# Mutating a nanobody against a DUF317 domain-containing protein

The target was a DUF317 domain-containing protein, represented by a sequence that may cover only one domain: MSWASWTTSGVFAGTGGVRTEEAGILSGDLTVHTTWSDGQASVAVQYSGSSDWFTLAGSPVPCPSEEESRAFHQSVVEAVRAGAGATVPPDGTAPAAPPTPAS

The starting binder was a nanobody (VHH): QVQLQESGGGLVQPGGSLRLSCAASGFTLSSGSNRWYRQAPGEEREFVAFISSDGITTNYADSVKGRFTISRDNGKNTLYLQMNSLKPEDTAVYFCVAQLPFFILSWGQGTQVTVSS

Predicted starting complex, target first:
Amino acid sequence: MSWASWTTSGVFAGTGGVRTEEAGILSGDLTVHTTWSDGQASVAVQYSGSSDWFTLAGSPVPCPSEEESRAFHQSVVEAVRAGAGATVPPDGTAPAAPPTPAS
Amino acid sequence: QVQLQESGGGLVQPGGSLRLSCAASGFTLSSGSNRWYRQAPGEEREFVAFISSDGITTNYADSVKGRFTISRDNGKNTLYLQMNSLKPEDTAVYFCVAQLPFFILSWGQGTQVTVSS
Repeated sequence: MSWASWTTSGVFAGTGGVRTEEAGILSGDLTVHTTWSDGQASVAVQYSGSSDWFTLAGSPVPCPSEEESRAFHQSVVEAVRAGAGATVPPDGTAPAAPPTPAS
Repeated sequence: QVQLQESGGGLVQPGGSLRLSCAASGFTLSSGSNRWYRQAPGEEREFVAFISSDGITTNYADSVKGRFTISRDNGKNTLYLQMNSLKPEDTAVYFCVAQLPFFILSWGQGTQVTVSS
């Protein structure tokens, strides 16, 4: 069985929040959860302490290993902290400029 | 044993209506949130509609707002999508999606909706 998950709570979204598929922009105190399974990483966010989760836009992404999913989860947490309508990082081929050099 | 089974798809003329159903077995739909997604040939899957676990909050993609309604009958453990004023761009396979524990999304097999004159 090849699956793993990573959870980080207390992630305060930066100005501009994060973009979800189901609820638009979320801001404030978020919990970020990444699930790796079947060669993909999926990312959900919730308002910390609430019961409903929302899919962070751009999820799922290809992710060939558990170790890669752990690093991906950390990059997602940093993107959420940066805010600015953050989505999951793309597959690495998109010409997206990183807007914030430090988090 | 977790299973989602969509039904109610078919061929319909522009401006017509369809009601999709999604029967869940092996778990209770209202223990998490539920969604409808769709995917047209050669396209990425697209969010359509969301209903919260308590049923109070619903959200829709802009492309379907005012035309589609998500609902859930907890007594029948069934999710619905009422689709009105259908357009050719609504043509797609429609998937029922439930969020399970461990934040896993469970997907049905899909039901085809075709809108053409």

The site on the target combined strand residues, including H33 and T35, with loops spanning E21 to A23 and S51 to T55. These loops presented acidic side chains (E21, E22, D52) alongside aromatic ones (W53, F54). Residues are numbered sequentially along each chain, not by an antibody scheme.

All structures and changes in binding described here were predicted by computer, and none was measured experimentally. Each variant was made from the best design so far, called the parent, and compared with it.

## S33P and R35H

Predicted affinity fell sharply with S33P and R35H, both in CDR1. In the parent, R35 packed against target E22, formed a salt bridge with it and hydrogen-bonded to the backbone of target W53, while S33 only grazed target D52 and W53. The variant could not be placed reliably on the target. Histidine, shorter and mostly uncharged, probably could not replace arginine, although proline may also have distorted the loop.

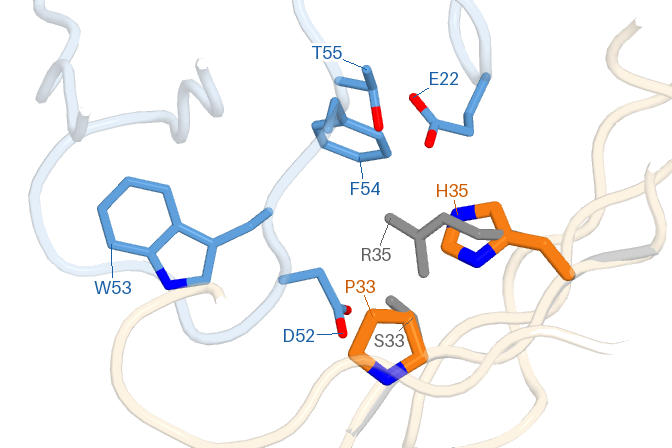
R35H and S33P overlaid on the parent's pose, with old side chains gray, new ones orange, and target E22 and D52 to T55 blue. Dashes in these pictures mark polar contacts in a single prediction; the discussion ignores those that don't recur across predictions.

## S53R and F103S

Combining S53R in CDR2 with F103S in CDR3 left predicted affinity about the same, and the parent was retained. R53 lost the serine's side-chain hydrogen bond to target D52 but kept the one made by its backbone. S103 still packed against target W53, though no longer against H33. Either the lost contacts mattered little or the mutations offset each other.

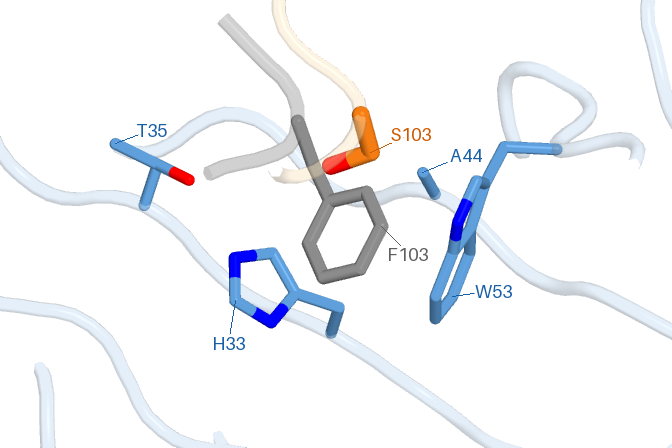
F103S beside target H33, T35, A44 and W53.

## R35N, F50L and N59S

The variant carrying R35N, F50L and N59S was computed to be strongly unfavorable, and its binding mode was unresolved. All the replaced residues had engaged target E22: R35 by a salt bridge, F50 by packing that extended to target F54, and N59 by a hydrogen bond to the glutamate's backbone. Disrupting this CDR1 and CDR2 cluster plausibly caused the loss.

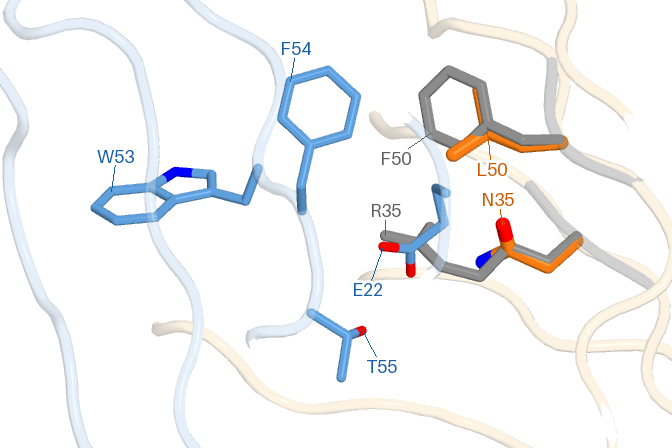
F50L and R35N superimposed on the parent's pose near target E22, W53, F54 and T55.

## S33Y, R35A and F102L

With S33Y, R35A and F102L, predicted affinity was far lower. No dependable complex emerged, but alanine could not have supplied the salt bridge to target E22, and tyrosine may have crowded target D52 and W53. F102 in CDR3 had only brushed target H33 and T35, making its replacement a less obvious cause.

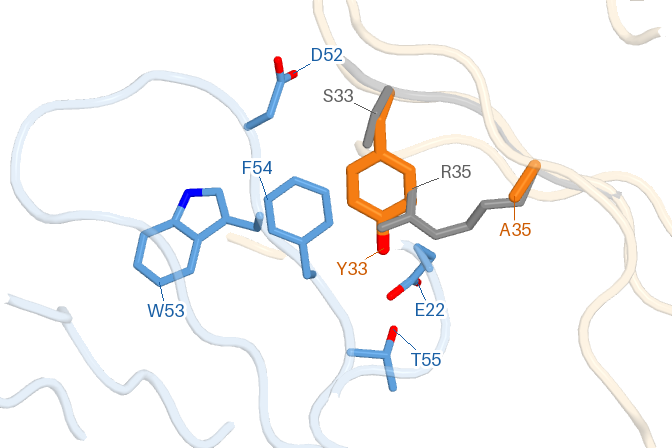
S33Y and R35A laid onto the parent's pose, with target E22 and D52 to T55.

## R35F and S52T

R35F and S52T together lowered predicted affinity steeply, leaving the binder's placement uncertain. S52 in CDR2 had made only marginal contact with target D52. The likelier cause was phenylalanine at position 35, which offered bulk without charge or side-chain hydrogen bonding, though its effect was not isolated.

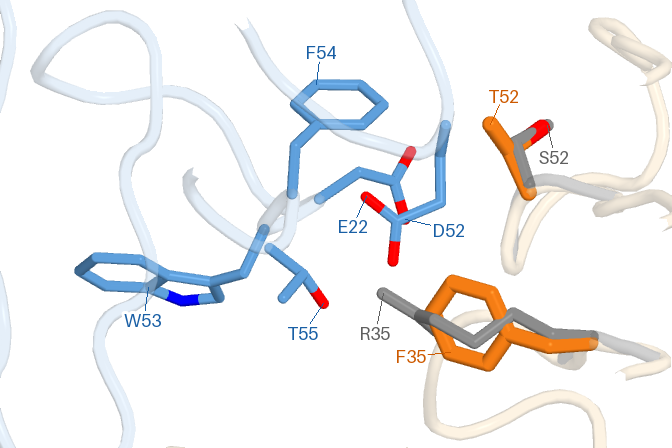
R35F and S52T on the parent's pose, near target E22 and D52 to T55.

## N59R and F103Y

The pairing of N59R with F103Y was computed to be unfavorable. N59 had hydrogen-bonded to the backbone of target E22, and F103 had rested against target H33 and W53. Arginine may have been too long, or the tyrosine hydroxyl poorly accommodated, but the modelled complex was too uncertain to tell.

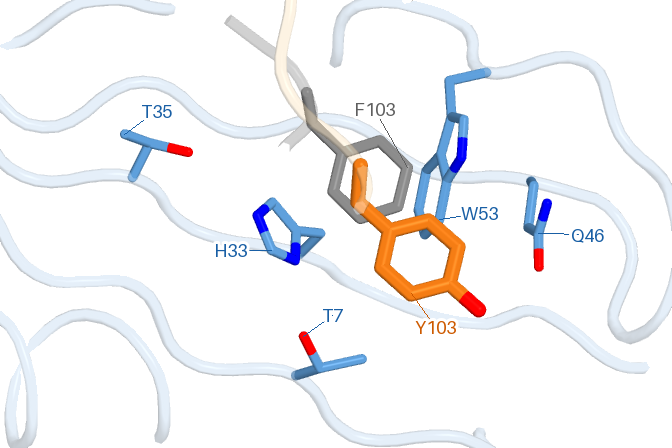
F103Y among target T7, H33, T35, Q46 and W53.

## S53D

Predicted affinity fell with S53D alone. The serine had hydrogen-bonded to target D52 through both side chain and backbone, whereas the variant had no well-defined pose. Since arginine had been tolerated here alongside F103S, repulsion between the aspartates seemed a better explanation than loss of the hydroxyl.

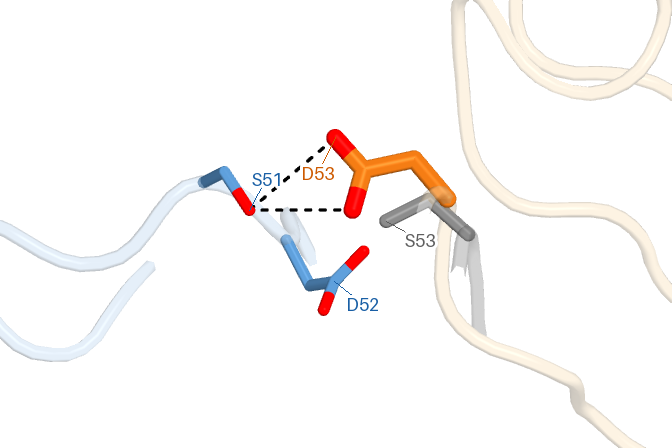
S53D next to target S51 and D52.

## Q99F

The CDR3 mutation Q99F gave lower predicted affinity. Glutamine had packed against target W53, and the phenylalanine's contacts could not be established. Aromatic rings often pair well with tryptophan, but this position may have lacked room for one.

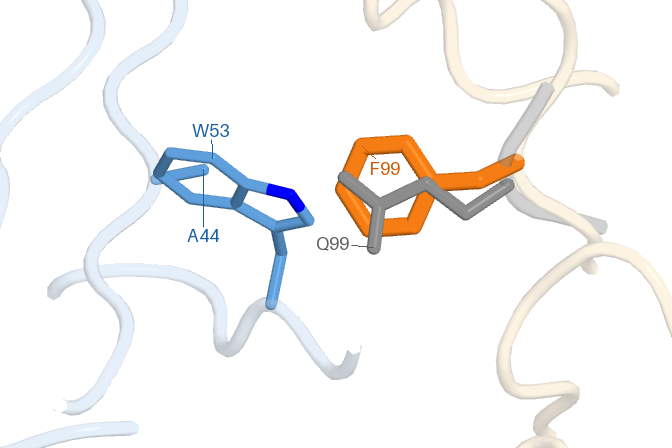
Q99F with target A44 and W53.

## S33N, S52A and F102K

A large fall in predicted affinity followed S33N, S52A and F102K, and no trustworthy pose was obtained. The original residues had touched the target only lightly, so their contacts did not explain the size of the loss. One possibility was that position 33 had little room for anything larger than serine.

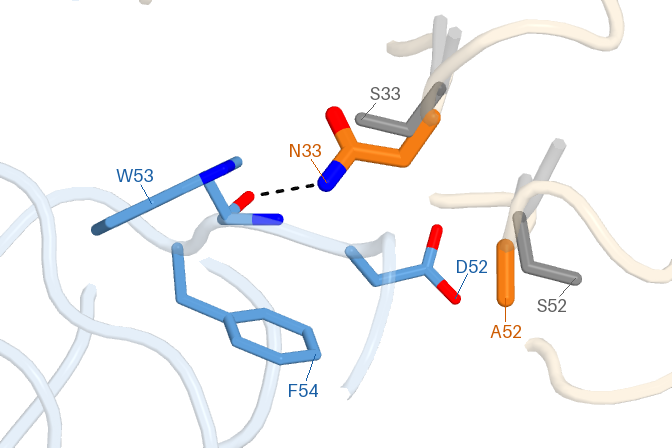
S33N and S52A beside target D52, W53 and F54.

## S52Y, L100V and F102H

Predicted affinity rose with S52Y, L100V and F102H, and this variant became the parent. Where serine had scarcely reached target D52, Y52 packed against both D52 and F54. Position 100 had no persistent target contact before or after, and H102 lost the phenylalanine's faint ones.

Elsewhere, binder S33 gained a hydrogen bond to the backbone of target W53, and framework Y37 gained one to target E22. Binder R35 stopped packing against E22 but kept its salt bridge. The broad tyrosine ring was a plausible source of the gain, although none of the mutations was tested alone.

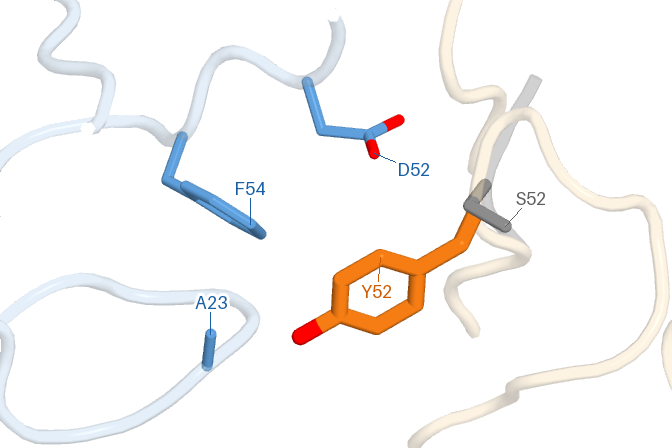
S52Y with target A23, D52 and F54.

## S33I, R35N and F103S

Introducing S33I, R35N and F103S was computed to be highly unfavorable, and the complex was poorly defined. In the parent, S33 and R35 both hydrogen-bonded to the backbone of target W53, R35 paired with target E22, and F103 lay against target H33. Losing the serine's hydroxyl and the arginine's charge probably undermined the polar contacts.

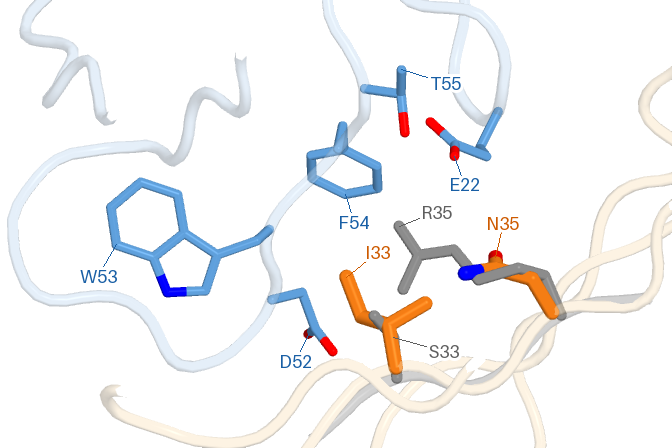
R35N and S33I overlaid on the parent's pose beside target E22 and D52 to T55.

## T58I and I104G

Predicted affinity was higher with T58I and I104G, and both were carried forward. Neither residue at CDR2 position 58 made lasting target contact. In CDR3, I104 had skimmed target T35, and G104 skimmed both H33 and T35. The clearer change was at neighboring F103, which now packed against target T35 and hydrogen-bonded through its own backbone to H33 and T35. Small, flexible glycine may have let CDR3 settle against the strand, though T58I could also have contributed.

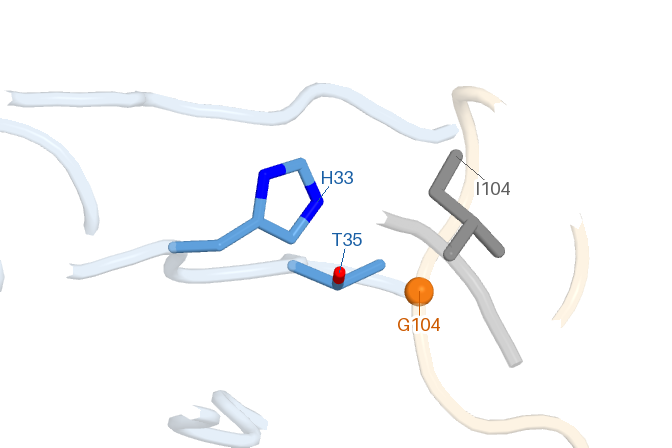
I104G near target H33 and T35.

## S31L

S31L in CDR1 made no appreciable difference to predicted affinity and was not kept. Serine and leucine alike made only glancing contact with target S51, suggesting a position at the rim of the interface.

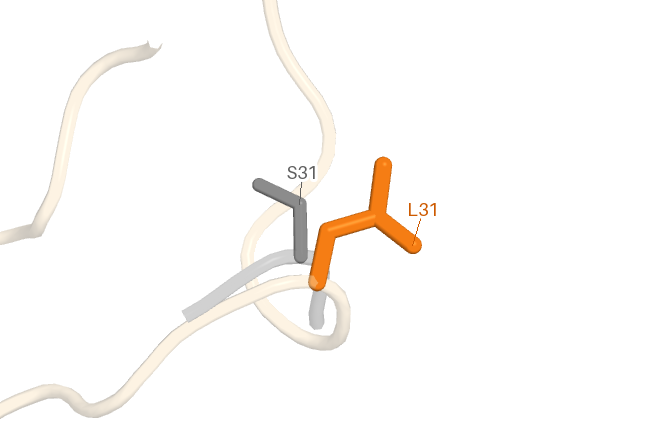
S31L, with no target residue near enough to be drawn.

## Q99P

Q99P was computed to be favorable and was incorporated into the parent. By this stage Q99 hydrogen-bonded to the backbones of target S51 and W53, besides packing against W53. Proline kept only the packing, so the contacts alone did not account for the gain. Its compact ring may have held CDR3 in a suitable shape while fitting where phenylalanine had not.

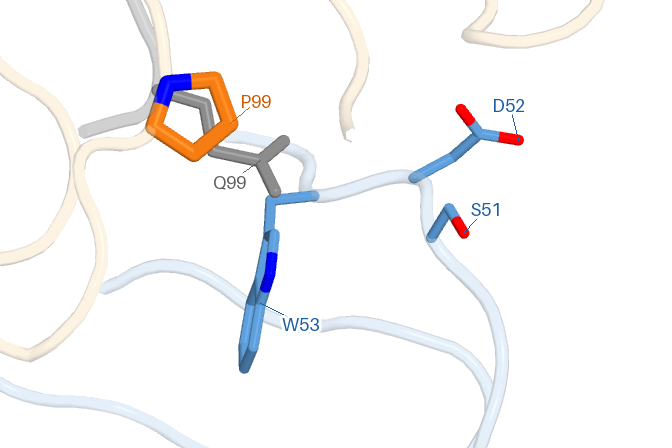
Q99P beside target S51, D52 and W53.

## S33M

With S33M alone, predicted affinity fell sharply. Serine had packed against target D52 and hydrogen-bonded to the backbone of target W53, while the variant could not be positioned with any certainty. Methionine probably crowded this loop and forfeited the hydrogen bond. The result suggested that replacing S33 had also contributed to earlier losses.

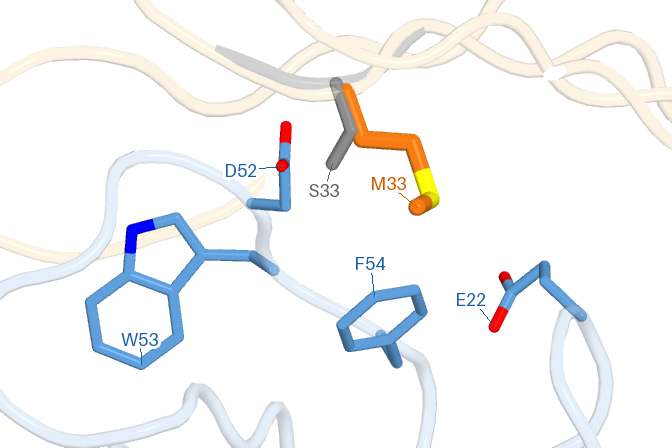
S33M superimposed on the parent's pose near target E22, D52, W53 and F54.

## F50M

Predicted affinity was essentially unchanged by F50M, so F50 stayed. Methionine packed against target E22 and F54, as phenylalanine had, implying that nonpolar bulk could serve here without an aromatic ring.

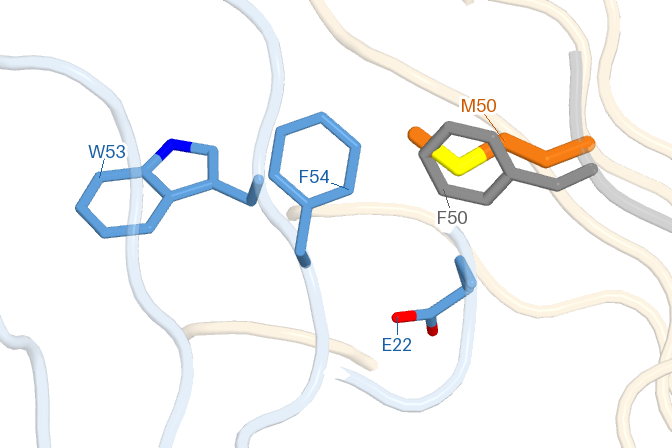
F50M with target E22, W53 and F54.

## The final design

The best design carried S52Y, T58I, Q99P, L100V, F102H and I104G. Its interface was modelled with confidence, and its predicted affinity was far higher than the starting nanobody's.

Its sequence was: QVQLQESGGGLVQPGGSLRLSCAASGFTLSSGSNRWYRQAPGEEREFVAFIYSDGITINYADSVKGRFTISRDNGKNTLYLQMNSLKPEDTAVYFCVAPVPHFGLSWGQGTQVTVSS

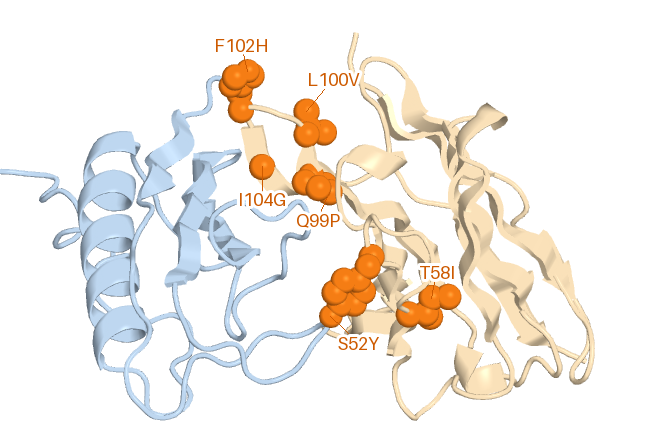
The whole final complex, with the target pale blue, the binder pale orange and the side chains that differ from the start as orange spheres.

## What this target wants from a binder

At the target's loops, the predictions favored a small hydrogen-bonding serine at binder position 33 and a long, positive arginine at 35. Both engaged the backbone of target W53, and R35 also paired with E22. Every variant replacing either was computed to be much worse, although only S33 was mutated alone.

Around these, the favored design used polar side chains for hydrogen bonds: Y37 to target E21 and E22, S53 to target D52, and N59 to the backbone of target E22. Large side chains supplied packing, with F47 against target E22, F50 (or methionine) against target E22 and F54, and Y52 against target D52 and F54.

In CDR3, the predictions favored compact P99 against target W53 and a backbone lying close to the strands, possibly helped by G104. In the final model, the H102 backbone hydrogen-bonded to target S5, and the F103 backbone to target H33 and T35. F103 also packed against target W3, T35 and S37, and L105 against target A44 and T55.

The predictions argued against enlarging S33, giving up the charge of R35, placing an acidic residue at binder position 53, or putting a bulky aromatic ring at position 99.